Biochemist: The target is a Cro/C1-type helix-turn-helix domain protein, and the binder is a 94-residue minibinder.

The target sequence is: MTTTYKKARLRAKLKLADASEIIGIDEKDLGRIEKGIVKPSLFILKRMAYKYRVTTDYLLGVQL

The starting binder is: SAARRRAIEREARIFLDILVDEAGSDGDFTPEDAEIIAEPREEFIRTLSGAEKRIFARALAERRARLERDDRIRPLFDNPQTRAVLARVARALQ

Predicted structure:
């Protein structure tokens, strides 16, 4: 099952390496977040939301 | 216009680059991943005129030919999910 983090990246039309660069984390760390192995810090979560142009609620799976 | 032509060509290249990146990754390339990649391109292609669809198709074929020169990338086009996505885009271009 594709995580919301990976869905957001793919919808932003970014390769993993490009996304990791603009978010400011290691490519391996972003990969682990996308696989559900590691949770992003609040700082990284905010940067993902900003760079992918989505809300933090979307990334966290909060439905309204 | 020339700007719109360039945008269409860029969309074709970005699509293929992302498809190959996912097909070659360490992680699974699942049917859900394939859907997330394919659907926005089908939507984009539906907005194109017949002439614009031909621009997209030519850029796609050209990019694919360049990627297939790399022996490590070429087999990724035989991946079932990759083939399924390409088939969906081909149908949208008709």
């Amino acid at each position: 099952m594709t995580t919301t983090y990976k869905k957001a990246r793919l919808r932003a039309k970014l390769k993993l390496a490009d996304a990791s660069e603009i978010i400011g984390i290691d490519e391996k760390d972003l990969g682990r977040i996308e696989k559900g192995i590691v949770k992003p810090s609040l700082f990284i979560l905010k940067r993902m939301a900003y760079k992918y142009r989505v809300t933090t609620d979307y990334l966290l799976g909060v439905q309204l | 216009s020339a700007a719109r032509r360039r945008a269409i060509e860029r969309e074709a290249r970005i699509f293929l680059d992302i498809l190959v990146d996912e097909a070659g990754s360490d992680g699974d390339f699942t049917p859900e991943d394939a859907e997330i990649i394919a659907e926005p391109r089908e939507e984009f292609i539906r907005t194109l005129s017949g002439a614009e669809k031909r621009i997209f198709a030519r850029a796609l074929a050209e990019r694919r030919a360049r990627l297939e020169r790399d022996d490590r990338i070429r087999p990724l086009f035989d991946n079932p999910q990759t083939r399924a996505v390409l088939a969906r885009v081909a149908r949208a271009l008709q």

What is the site like?

Structural biologist: It is rich in positive charge. Target helices supply Lys6, Lys7, Arg9, Leu10, Arg11, Leu16 and Lys35, and loops add Met1, Thr2, Lys13, Leu14 and Lys15. All structures and outcomes here are predicted, not measured.

Biochemist: Call the best design so far the template. How does Pro40→Ala, in the binder's second helix, change binding?

Structural biologist: Pro40 has no lasting target contact. Predicted binding improves greatly, and this variant becomes the template. Ala40 only grazes target Lys13, but binder Arg41 now rests against that lysine, and binder Asp33 against target Lys6. Proline disrupts helical hydrogen bonding, so alanine probably lets the helix seat better.

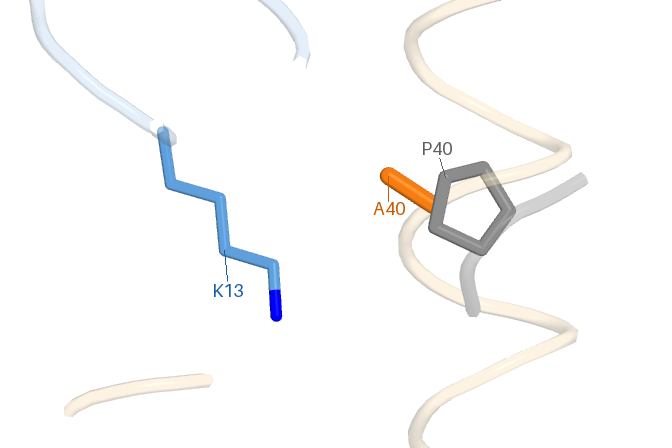
Pro40→Ala beside target Lys13, with the old side chain gray, the new one orange and target residues blue. These views use one predicted model apiece and draw its polar contacts as dashes; the description keeps to bonds found in a majority of the models.

Biochemist: Could Ala90→Gly, in the fifth helix, strengthen binding?

Structural biologist: Ala90 does not engage the target. Predicted binding stays level, so the template stands. Glycine makes no contact either, which probably explains the indifference.

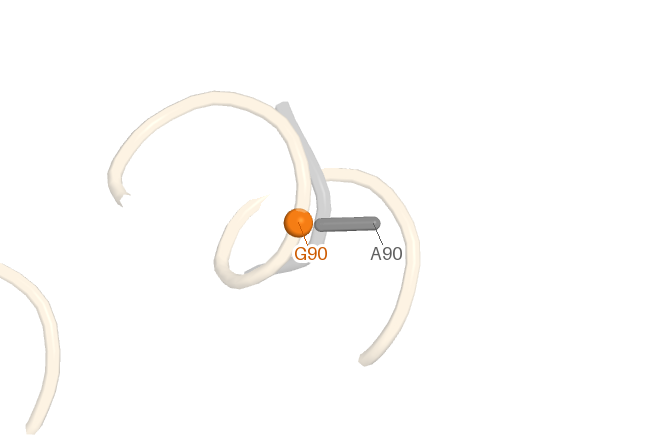
Ala90→Gly, with no target residue close enough to draw.

Biochemist: Might Arg41→His, in the second helix, bind more poorly?

Structural biologist: Arg41 lies against target Lys13. The variant is predicted to bind better, and His41 joins the template. Histidine touches the same lysine but is mostly uncharged, so it plausibly keeps the contact with less repulsion.

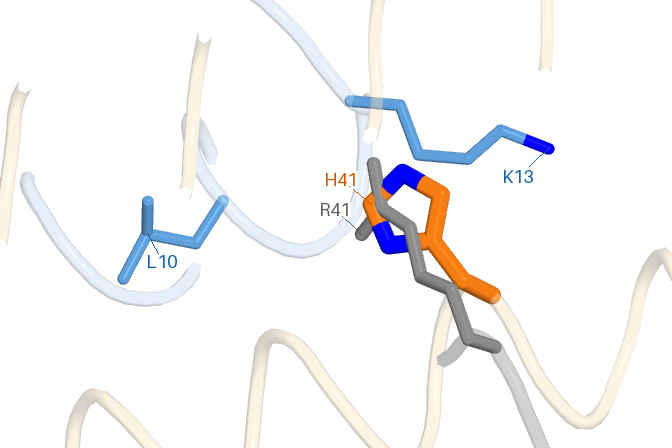
Arg41→His with target Leu10 and Lys13.

Biochemist: What would you expect from Ala51→Gly, in the third helix?

Structural biologist: Ala51 has no stable partner on the target. Expect roughly unchanged binding, and the same template. Gly51 likewise stays out of the interface.

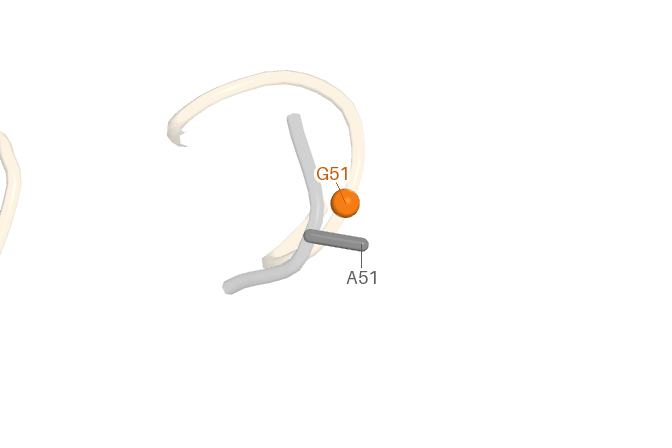
Ala51→Gly, with no target residue in drawing range.

Biochemist: Would Glu11→Asp together with Glu32→Asp be a gain or a loss?

Structural biologist: Glu11, in the first helix, forms a salt bridge with target Lys13. Glu32, in the second, hydrogen-bonds to target Thr2 and pairs with Lys7. The pair is a predicted gain, and both enter the template.

Asp11 keeps its bridge and also nestles against Lys13, while Asp32 merely brushes target Met1 and Thr2. Binder Ile14 gains contact with target Lys13, and binder Asp33 gains a backbone hydrogen bond to target Thr2, though some other contacts lapse. Shorter acids may let the surfaces settle closer, but neither substitution can be credited alone.

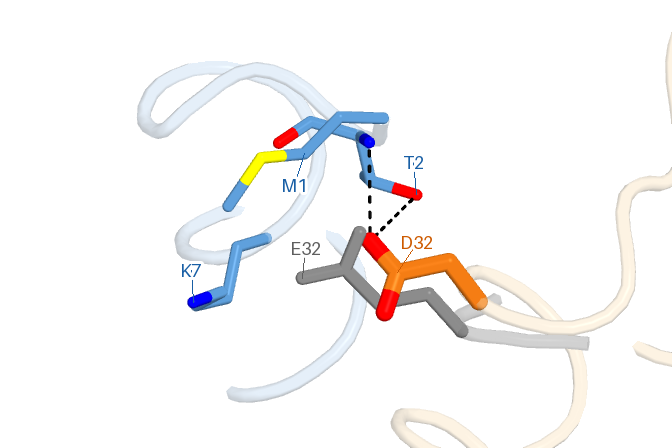
Glu32→Asp with target Met1, Thr2 and Lys7.

Biochemist: What does Ile18→Gln, in the first helix, do to binding?

Structural biologist: Ile18 lies across target Lys13, Leu14 and Lys15. The substitution erodes predicted binding and is dropped. Gln18 hydrogen-bonds to the backbone of target Leu10 and still touches Lys13, but loses the other two. The polar bond apparently cannot repay the lost nonpolar packing.

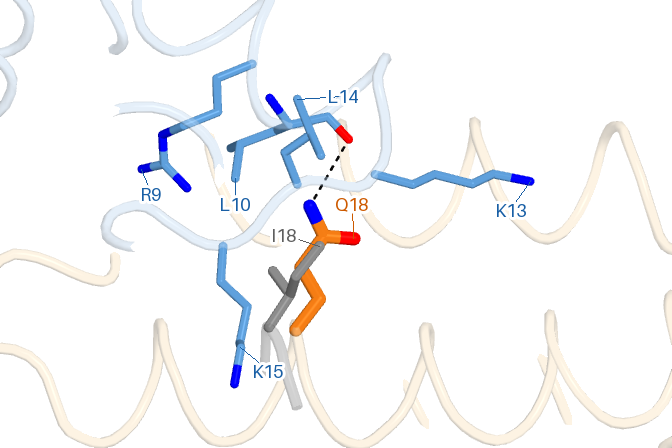
Ile18→Gln with target Arg9, Leu10, Lys13, Leu14 and Lys15.

Biochemist: Could Arg10→Ala, in the same helix, boost binding?

Structural biologist: Binder Arg10 makes no persistent target contact. Computed binding is about the same, so the template keeps arginine. Ala10 finds no partner either, suggesting that removing a positive charge achieves little outside the contact surface.

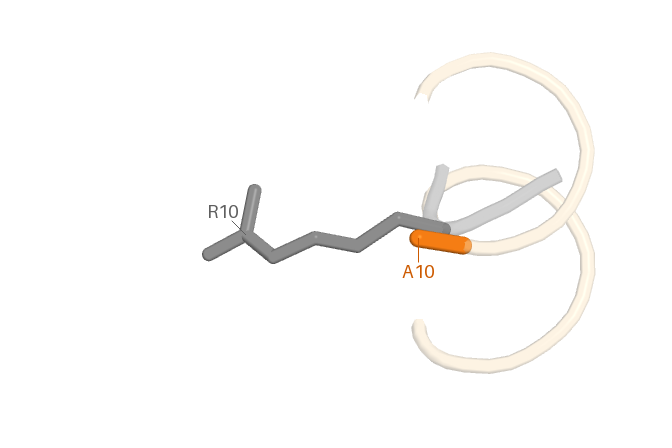
Arg10→Ala, with no target residue near enough to show.

Biochemist: Might Asp17→Ser, also in the first helix, weaken binding?

Structural biologist: Asp17 only skims target Lys15. Yes, poorer binding is expected, and aspartate stays. Ser17 skims the same lysine, and binder Asp21 gains contact with it, so contacts don't explain the decline. Lost longer-range attraction to the basic site is one possibility.

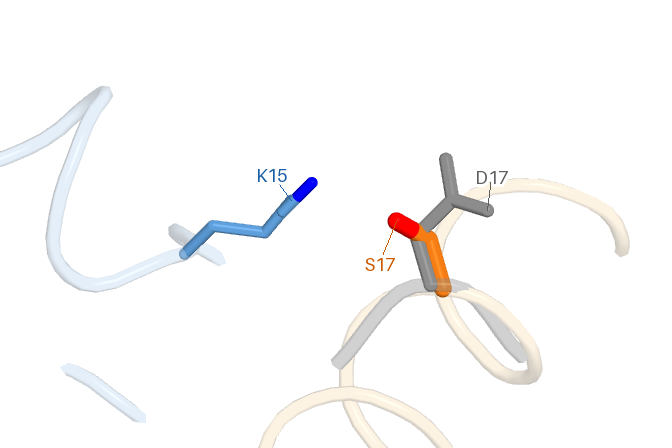
Asp17→Ser beside target Lys15.

Biochemist: What would you expect from Asp28→Tyr with Ile37→Leu?

Structural biologist: Asp28, in a binder loop, forms a salt bridge with target Lys35, and Ile37, in the second helix, touches target Leu10. Expect similar binding, so neither is adopted. Tyr28 leans on Lys35 without the charge pairing, and Leu37 loses steady contact. The ring's packing may offset those losses, but the two effects cannot be separated.

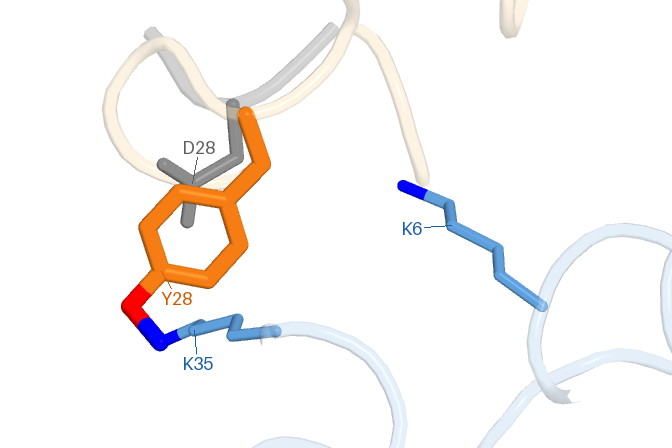
Asp28→Tyr with target Lys6 and Lys35.

Biochemist: Would Ile18→Val plus Ile36→Glu be a gain or a loss?

Structural biologist: Ile18 spans target Lys13 to Lys15, while Ile36, in the second helix, covers target Thr2, Lys7 and Leu10. It is a predicted loss, and both isoleucines stay. Val18 reaches only Leu14. Glu36 keeps Lys7 and Leu10 and bridges to target Arg11, but leaves Thr2. Reduced hydrophobic surface at either position could be responsible.

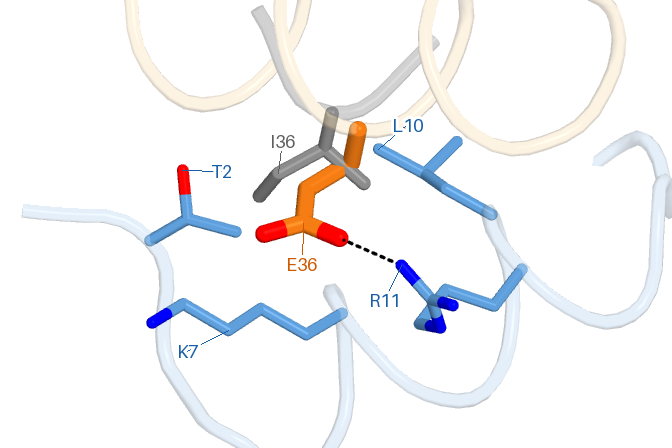
Ile36→Glu with target Thr2, Lys7, Leu10 and Arg11.

Biochemist: How does Glu22→Val, in the first helix, affect binding?

Structural biologist: Glu22 makes salt bridges with target Lys6 and Arg9. Modelled binding weakens, so the template is unchanged. Val22 just brushes target Lys6 and Leu10. Binder Asp21 and Asp28 pick up hydrogen bonds, but these seemingly cannot replace the charge pairing.

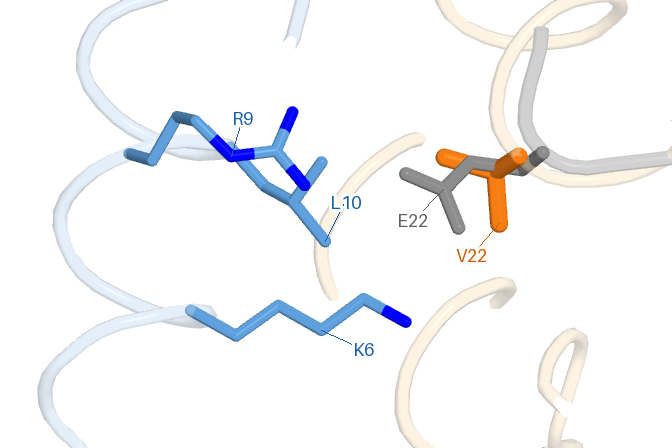
Glu22→Val with target Lys6, Arg9 and Leu10.

Biochemist: Could Ile14→Tyr, in that helix too, tighten binding?

Structural biologist: Ile14 rests on target Lys13 and Lys15. No, predicted binding stays level, and isoleucine remains. Tyr14 contacts target Leu14, Lys15 and Asp18, hydrogen-bonding to that aspartate and the Lys15 backbone. However, binder Asp11 loses its salt bridge to target Lys13, so gains and losses may cancel.

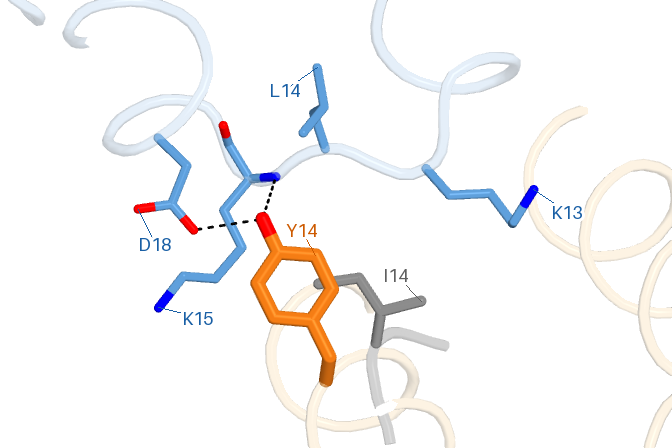
Ile14→Tyr with target Lys13, Leu14, Lys15 and Asp18.

Biochemist: Might the Asp32→Ala variant bind less well?

Structural biologist: Asp32 has only glancing contact with target Met1 and Thr2. Yes, weaker binding is predicted, and the template keeps aspartate. Ala32 still grazes Thr2, and binder Thr30 and Asp33 add contacts there, so the contacts offer little explanation. The negative charge may matter even without a salt bridge.

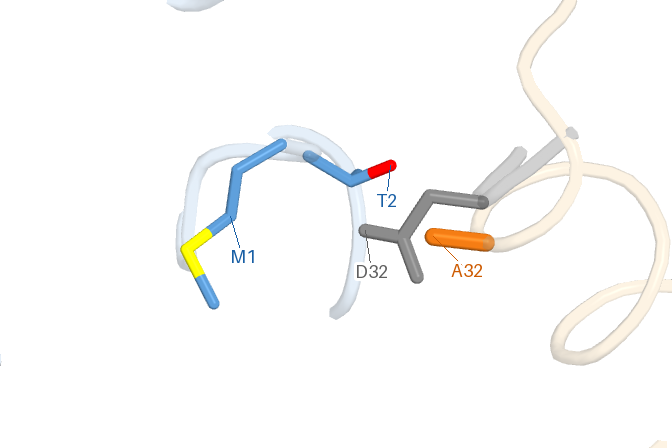
Asp32→Ala with target Met1 and Thr2.

Biochemist: What would you expect from binder Ile18→Asp?

Structural biologist: That isoleucine covers the target loop from Lys13 to Lys15. Expect much weaker binding, so it stays. The new aspartate touches only Lys15, and binder Asp11 and Ile14 both lose hold of target Lys13. As with glutamine and valine, the loop is less well covered. This spot probably needs nonpolar bulk against the leucine and the lysines' carbon chains, despite their charged tips.

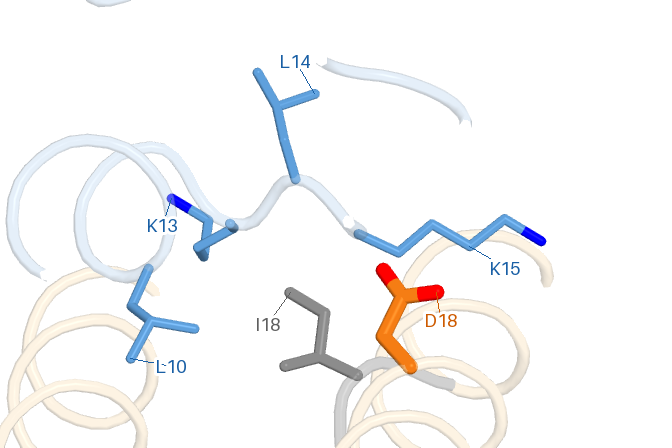
Ile18→Asp with target Leu10, Lys13, Leu14 and Lys15.

Biochemist: Would Glu22→Lys be a gain or a loss?

Structural biologist: Glu22 pairs with target Lys6 and Arg9. The prediction is a large loss, and glutamate stays. No reliable bound arrangement emerges, so there are no new contacts to describe. Valine removes the attraction, and lysine presumably adds repulsion as well.

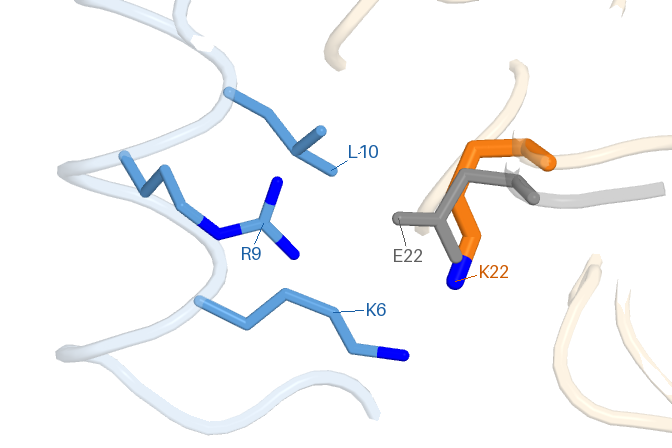
Glu22→Lys with target Lys6, Arg9 and Leu10.

Biochemist: How does Ile14→Arg with Gln81→Asn change binding?

Structural biologist: Ile14 sits against target Lys13 and Lys15, while Gln81, in the fifth helix, has no regular target contact. Predicted binding falls, and neither is kept. Arg14 retains only Lys13, and Asn81 remains unengaged. A positive charge beside the target's lysines is the likelier cause, though the pair does not isolate it.

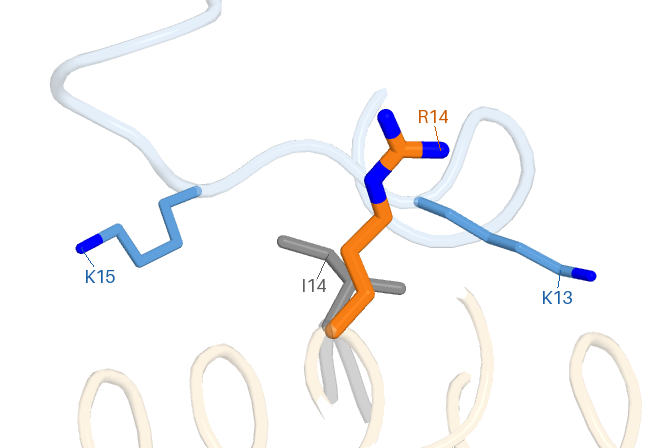
Ile14→Arg with target Lys13 and Lys15.

Biochemist: Which design is best overall?

Structural biologist: The one carrying Glu11→Asp, Glu32→Asp, Pro40→Ala and Arg41→His. It is predicted to bind far better than the start, with a confidently modelled interface.

Its sequence is: SAARRRAIERDARIFLDILVDEAGSDGDFTPDDAEIIAEAHEEFIRTLSGAEKRIFARALAERRARLERDDRIRPLFDNPQTRAVLARVARALQ

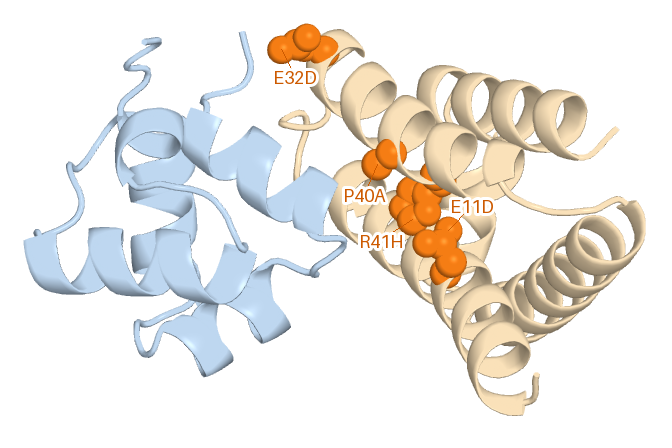
The final complex, with the target pale blue, the binder pale orange and side chains that differ from the start as orange spheres.

Biochemist: So what does this target want from a binder?

Structural biologist: The predictions favor a hydrophobic center surrounded by acids. Binder Ile18 and Ile14 cover the target's Lys13 to Lys15 loop, while binder Ile36 and Ile37 meet target Leu10. Position 18 does best with isoleucine among the residues tried, whereas position 14 tolerates tyrosine.

Around them, binder Glu22 pairs with target Lys6 and Arg9, Asp11 with target Lys13, and Asp33 with target Lys6 while hydrogen-bonding to target Thr2. The bridge from binder Asp28 to target Lys35 appears more negotiable. Acids are also favored at binder positions 17 and 32, despite scant contact. In the second helix, alanine is preferred to proline at 40, and histidine to arginine at 41.

The predictions argue against a polar side chain at binder position 18, against removing or reversing the charge at 22, and probably against any positive charge facing the target's lysines.